# Interface changes in a minibinder against an Aspergillaceae tautomerase cis-CaaD-like domain-containing protein

Target sequence: MKSQRNKPRLLLALYARPKYPESYHYALLITPKITAVQNTKSLRAIKYHVKNTIENIKDRISQPWRFERVVIDDINPEPWLLAGVVIGKVVSQEHVERVFGETPVYQVDDPDKDKALTFDCRSWVVDAVERLQKSDVVSSLLGWETLERRAVEYVEGKKRMGRWNAGQDTSVKLRVPIIDWVTESEITT

Starting binder sequence: MRIVDLDLSAEEFRELAEQLEDKYEVKARTESDPEMEALSPNYDVEYFELRNKRTGAIADIDIGSVPDGDALVRIIFNEGDRAMADILDEFENR

Predicted complex (target, then binder):
Amino acid sequence: MKSQRNKPRLLLALYARPKYPESYHYALLITPKITAVQNTKSLRAIKYHVKNTIENIKDRISQPWRFERVVIDDINPEPWLLAGVVIGKVVSQEHVERVFGETPVYQVDDPDKDKALTFDCRSWVVDAVERLQKSDVVSSLLGWETLERRAVEYVEGKKRMGRWNAGQDTSVKLRVPIIDWVTESEITT
Amino acid sequence: MRIVDLDLSAEEFRELAEQLEDKYEVKARTESDPEMEALSPNYDVEYFELRNKRTGAIADIDIGSVPDGDALVRIIFNEGDRAMADILDEFENR
Repeated sequence: MKSQRNKPRLLLALYARPKYPESYHYALLITPKITAVQNTKSLRAIKYHVKNTIENIKDRISQPWRFERVVIDDINPEPWLLAGVVIGKVVSQEHVERVFGETPVYQVDDPDKDKALTFDCRSWVVDAVERLQKSDVVSSLLGWETLERRAVEYVEGKKRMGRWNAGQDTSVKLRVPIIDWVTESEITT
Repeated sequence: MRIVDLDLSAEEFRELAEQLEDKYEVKARTESDPEMEALSPNYDVEYFELRNKRTGAIADIDIGSVPDGDALVRIIFNEGDRAMADILDEFENR
């Protein structure tokens, strides 16, 4: 029954979309607790999302929606990753992963056309977060509308300041910006 | 030999793929292409061979895609394959 210190963190991660700079790919990450000291080193994460990248299925060009769980040794060089927002502390990683596995994935040819036509990376994350909110496996979890608004505002603010403007000569690699909405403090700039 | 590179939305790619599968038999290729890998860093890349159902003409299609389905497409084909030329001209003129 002792209190768990240094619980893993659940992050909402926003990825750039090359063709749609005003839109993002959404994913959820579980990371260790992020501290100023750890901020100078690699940060391991587990990524959870859905994707519909091209897949060869029986010599056909296919684009099925599918859930992906991927271990990332260091998020800082992770391609397209713009920012992470700590949205809660993980009480039970096993249960959180069970919720992700049970969160439905829909296909374009599903008979429920409302779901088939509207399903994407964002809608899966919304559904997953709402399912987590109904259980106590992630503490401090805010409502989705608030989480999304704050995450997008964080990324847009960084964009306005030129964070990802290419062509700068730099010998110092930038780290992924991370803000913690539980504490309302930026961990990595 | 003609090379066509396209930068397509997910919907545009779906349209292209439908037209290609209508006229071509598709077969996966397992060997990567270093040039395509260099043009599509950080994409999920798949390689296919297309064989014209009517003439037997062979083309290669290399597809790099991102989790939301947008795609970078490279098609390498013989200029004499009129079906391929007609399909790709439609997309290049958009």

All structures were modelled, and every effect on binding should be read as a prediction, not a measurement.

## The binder's sheet and target Thr53 and Ile54

The first trial, E46V in binder strand 3, was predicted to improve binding and became the current lead. Both glutamate and valine lay against target Ile54, but valine probably suited this nonpolar neighbour better, being uncharged and well adapted to strands.

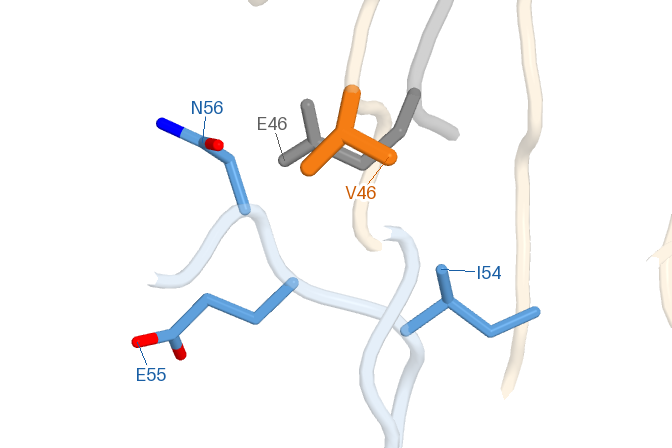
E46V beside target Ile54 and Asn56, with the old side chain gray, the new one orange and target residues blue. Throughout, dashed lines are the polar contacts of just the one model drawn; only those that persist from model to model count as bonds in the text.

N42A in a loop and S65W in strand 4 together scored far below the current lead. Binder Asn42 had rested on target Pro79 and Trp80, while Ser65 had hydrogen-bonded to the backbone of target Ile54. The variant could not be placed reliably; tryptophan may have been too large for the serine's site.

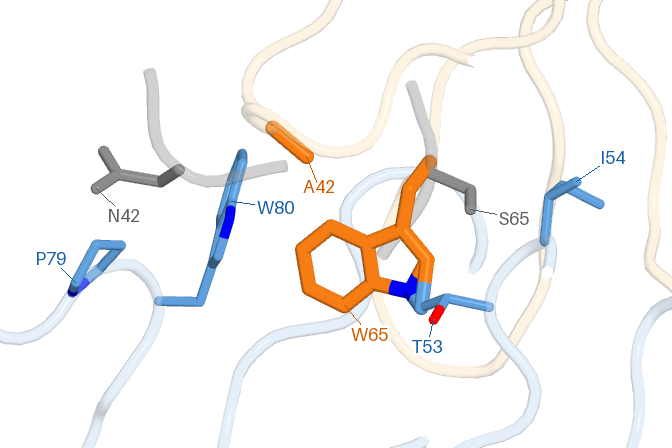
S65W and N42A with target Thr53, Ile54, Pro79 and Trp80.

A28E in strand 2, paired with S65T, ranked lower. Threonine preserved the serine's contacts, whereas binder Glu28 gained a hydrogen bond to target Asn56 and lost the backbone bond to target Asp59. That exchange may have been unfavourable, although neither change was tested alone.

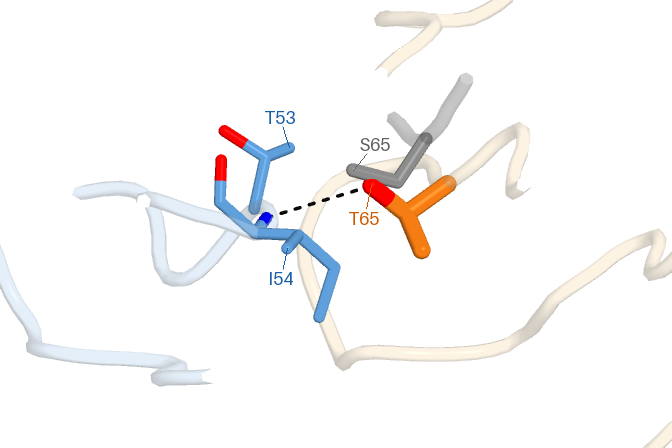
S65T beside target Thr53 and Ile54.

The predicted effect of F13M in helix 1 with D44E in strand 3 was positive, and both entered the current lead. Binder Met13 kept the phenylalanine's contact with target Ile54 but not with target Ile61, which binder Ala17 now touched. Glu44 retained the aspartate's bonds to target Lys51 and Thr53 and added a salt bridge to target Arg66. Its longer reach may have helped, but so may the methionine.

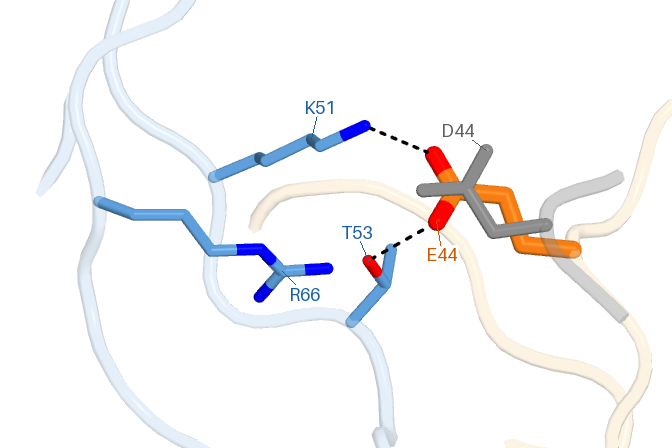
D44E with target Lys51, Thr53 and Arg66.

F48I and I63K, in strands 3 and 4, were predicted to impair binding severely. Binder Phe48 had spanned target Asn56, Arg60 and Ile61; isoleucine reached only the last. Binder Ile63 had touched target Ile54 and Ile61, whereas lysine met only Ile54. Reduced coverage and a charge beside nonpolar side chains were both plausible causes.

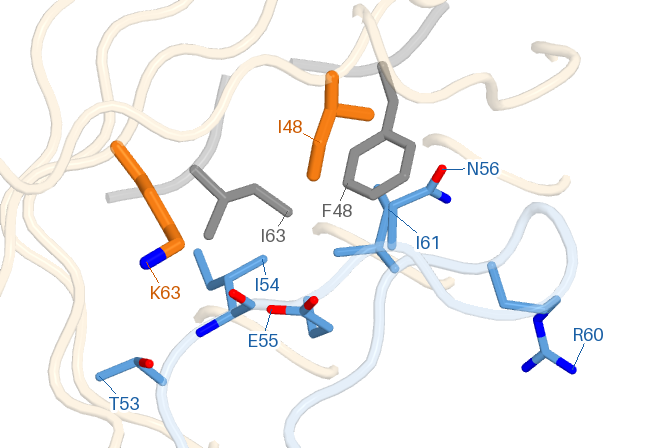
F48I and I63K with target Ile54, Asn56, Arg60 and Ile61.

The combination of M13I, N42E and E44F ranked far lower and yielded no dependable binding arrangement. Phenylalanine could not have reproduced the salt bridges from binder Glu44 to target Lys51 and Arg66, though the other changes may also have contributed.

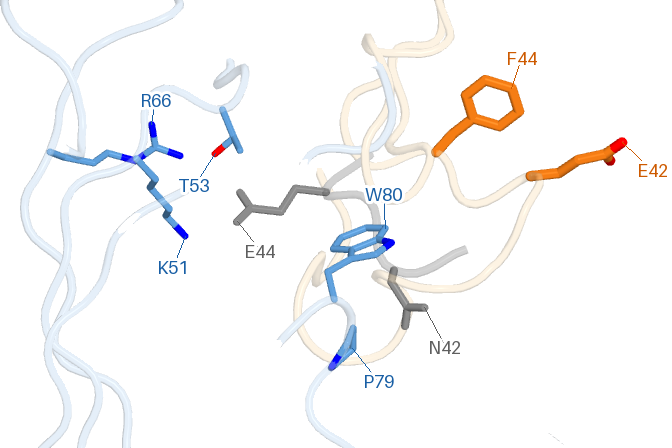
E44F and N42E laid onto the earlier design's pose, with target Lys51, Arg66, Pro79 and Trp80.

## Helix 1 and the target loop around Lys19

M13Y with R14Y, both in helix 1, was predicted to be strongly damaging. Binder Tyr13 still met target Ile54, while Tyr14 lacked even the arginine's glancing contacts with target Gln63 and Val108. Binder Ala17 and Val26 lost contact with target Ile61 and Asp59, respectively, suggesting that the rings disturbed the surrounding fit.

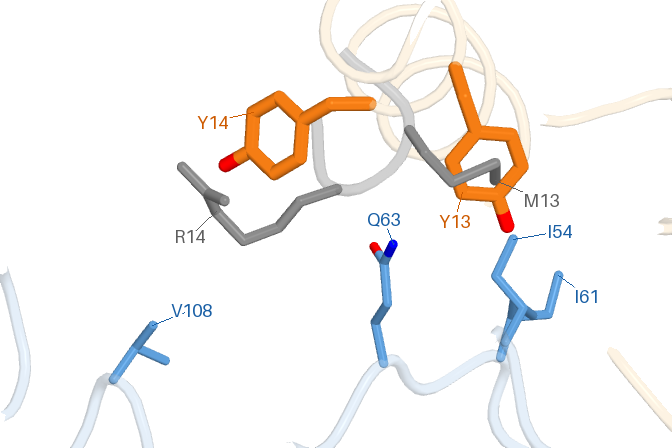
M13Y and R14Y with target Ile54, Ile61, Gln63 and Val108.

R14S with D70I in strand 5 scored about level with the current lead and was not retained. Binder residue 14 remained peripheral. Ile70 stayed against target Lys19 and Tyr20 without the aspartate's hydrogen bond to the Lys19 backbone, so that bond appeared dispensable.

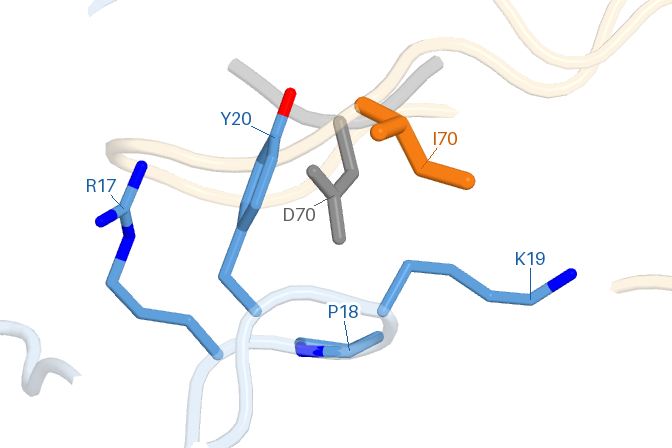
D70I beside target Lys19 and Tyr20.

The helix changes E12L and E21D, with the loop change D68A, were predicted to be tolerated but were not adopted. Binder residues 12 and 21 lost their respective salt bridges to target Lys19 and Arg60. Ala68 gave up a hydrogen bond to target His25 but kept its backbone bonds to target Arg17 and Asn52. New helix contacts with target Gln63 may have compensated.

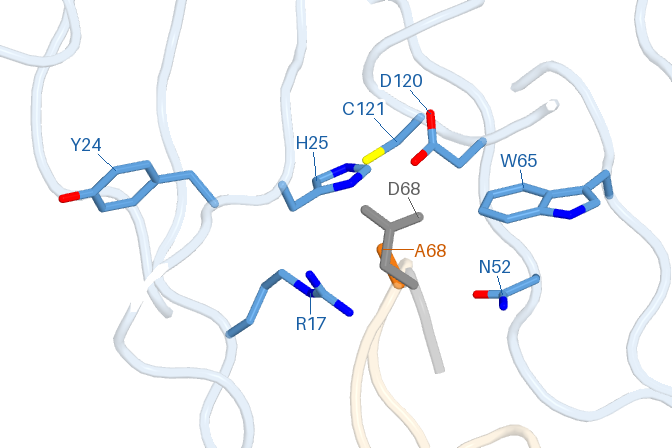
D68A with target Arg17, His25, Asn52 and Cys121.

## Packing around target Ile61

F48L with D70Y ranked about the same, leaving the current lead in place. Binder Leu48 lost target Arg60 but, unlike the earlier isoleucine, covered both Asn56 and Ile61, which may have sufficed. Binder Tyr70 lay along target Lys19 and Tyr20, again without the aspartate's hydrogen bond.

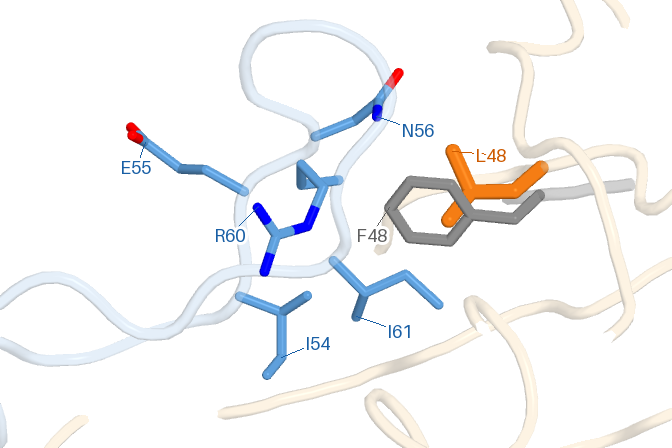
F48L with target Asn56, Arg60 and Ile61.

I63Y alone had a negative predicted effect. Tyrosine touched target Ile54 and Ile61 just as isoleucine had, so these contacts did not explain the result. Binder Val66 did lose contact with target Trp80, perhaps because the larger ring shifted the strand.

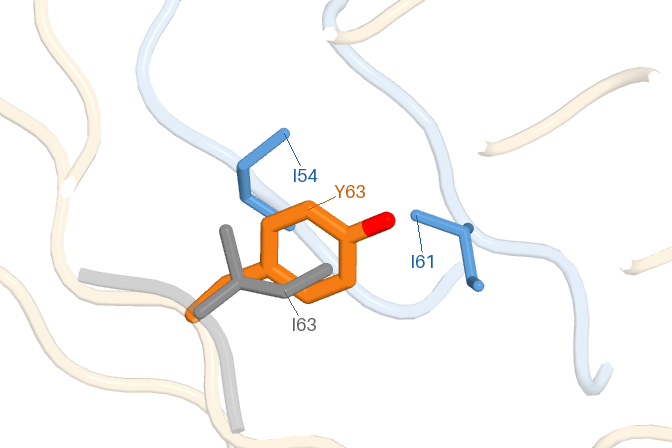
I63Y beside target Ile54 and Ile61.

R14Q and A17L in helix 1 were predicted to be neutral and were not carried forward. Binder Gln14 formed a hydrogen bond to target Gln63, and Leu17 kept the alanine's contact with target Ile61. Losses elsewhere, including that between binder Met13 and target Ile54, may have offset any benefit.

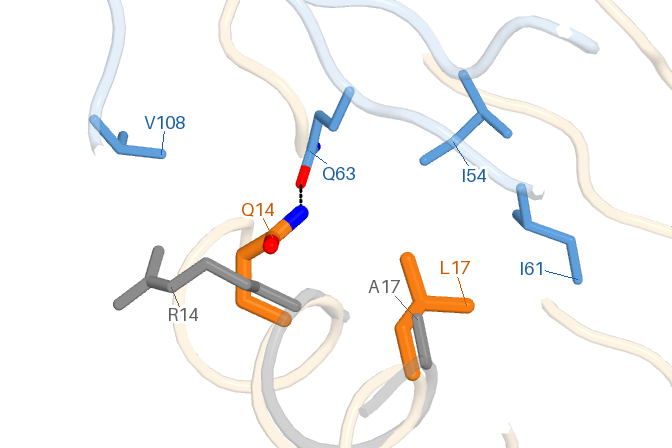
R14Q and A17L with target Ile54, Ile61 and Gln63.

E12D with E21D left the ranking essentially unchanged, and the current lead stood. Binder Asp12 no longer reached target Lys19, while Asp21 kept the salt bridge to target Arg60 but lost the hydrogen bond to the backbone of target Ile61. Once more, neither glutamate seemed essential.

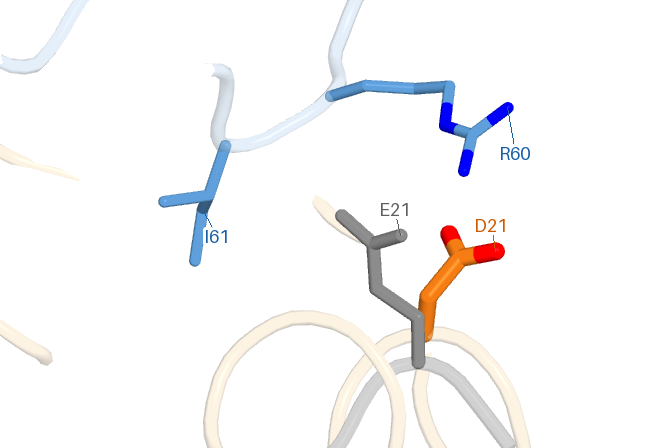
E21D beside target Arg60 and Ile61.

## Polar contacts along the sheet and helix

M13Q, E44L and S65I together scored far below the current lead, and no reliable complex emerged. Nonpolar side chains at binder positions 44 and 65 could not supply the former bonds to target Lys51, Thr53, Arg66 and the Ile54 backbone. This was a plausible cause, although glutamine also made binder position 13 more polar.

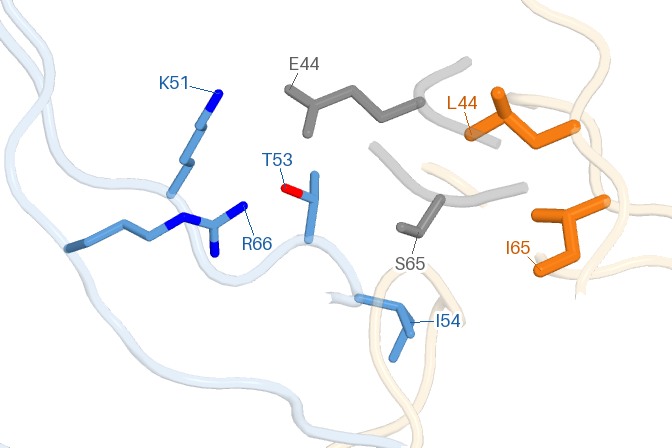
E44L and S65I laid onto the earlier design's pose, with target Lys51, Thr53, Ile54 and Arg66.

E21N, with A59S and V66T in strand 4, was predicted to be advantageous, and all three changes were kept. Binder Asn21 exchanged the salt bridge to target Arg60 for packing against Arg60 and Ile61, still hydrogen-bonding to the latter's backbone. Binder Thr66 met target Pro18 and Trp80 as valine had, and binder residue 59 made no lasting contact in either form. Binder Ala10 and Leu20 newly engaged target Gln63 and Ile61, respectively, while Glu44 lost its bridge to target Arg66. The helix may have settled better, but no single change could be credited.

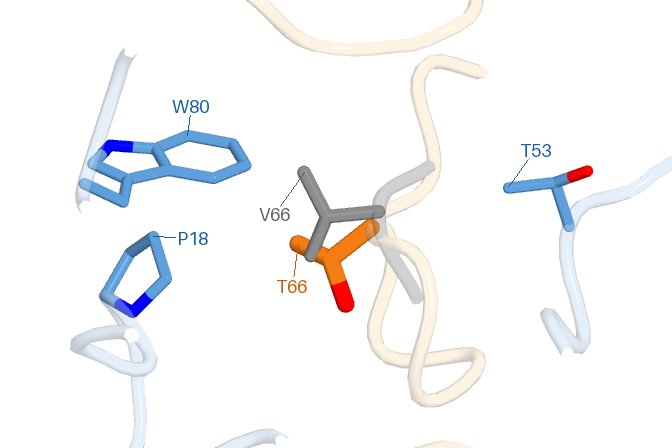
V66T with target Pro18, Thr53 and Trp80.

## The interface as a whole

The best design carried F13M, E21N, D44E, E46V, A59S and V66T, and ranked far higher than the start.

Final binder sequence: MRIVDLDLSAEEMRELAEQLNDKYEVKARTESDPEMEALSPNYEVVYFELRNKRTGAISDIDIGSTPDGDALVRIIFNEGDRAMADILDEFENR

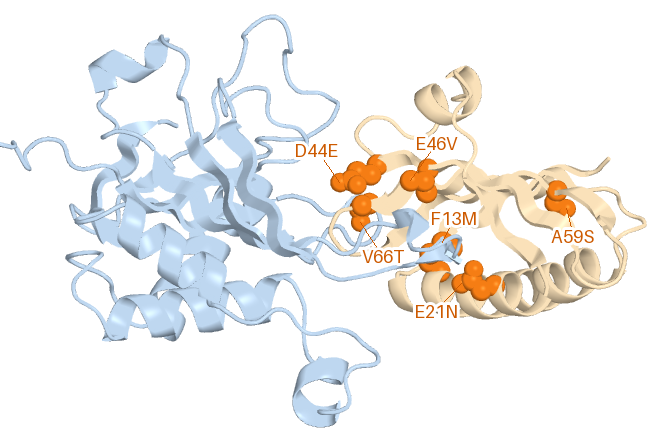
The final complex, with the target pale blue, the binder pale orange and side chains that differ from the start as orange spheres.

The predictions favoured nonpolar coverage of target Ile54 and Ile61, supplied by binder Met13, Val46, Ile63 and phenylalanine or leucine at position 48. Beside this patch, they favoured an acidic side chain at binder position 44, facing target Lys51 and Thr53, and a small hydroxyl-bearing one at 65, bonding to the target backbone. The highest-ranked binder also placed Asn21 against target Arg60 and Ile61, and Asn42 and Thr66 against target Trp80. Binder positions 12, 68 and 70 appeared permissive.

The predictions disfavoured tyrosine at binder position 63. On evidence from combined changes only, they also argued against Lys63 with Ile48, Glu28 with Thr65, paired tyrosines at 13 and 14, replacement of Asn42, and bulky nonpolar side chains at 44 or 65.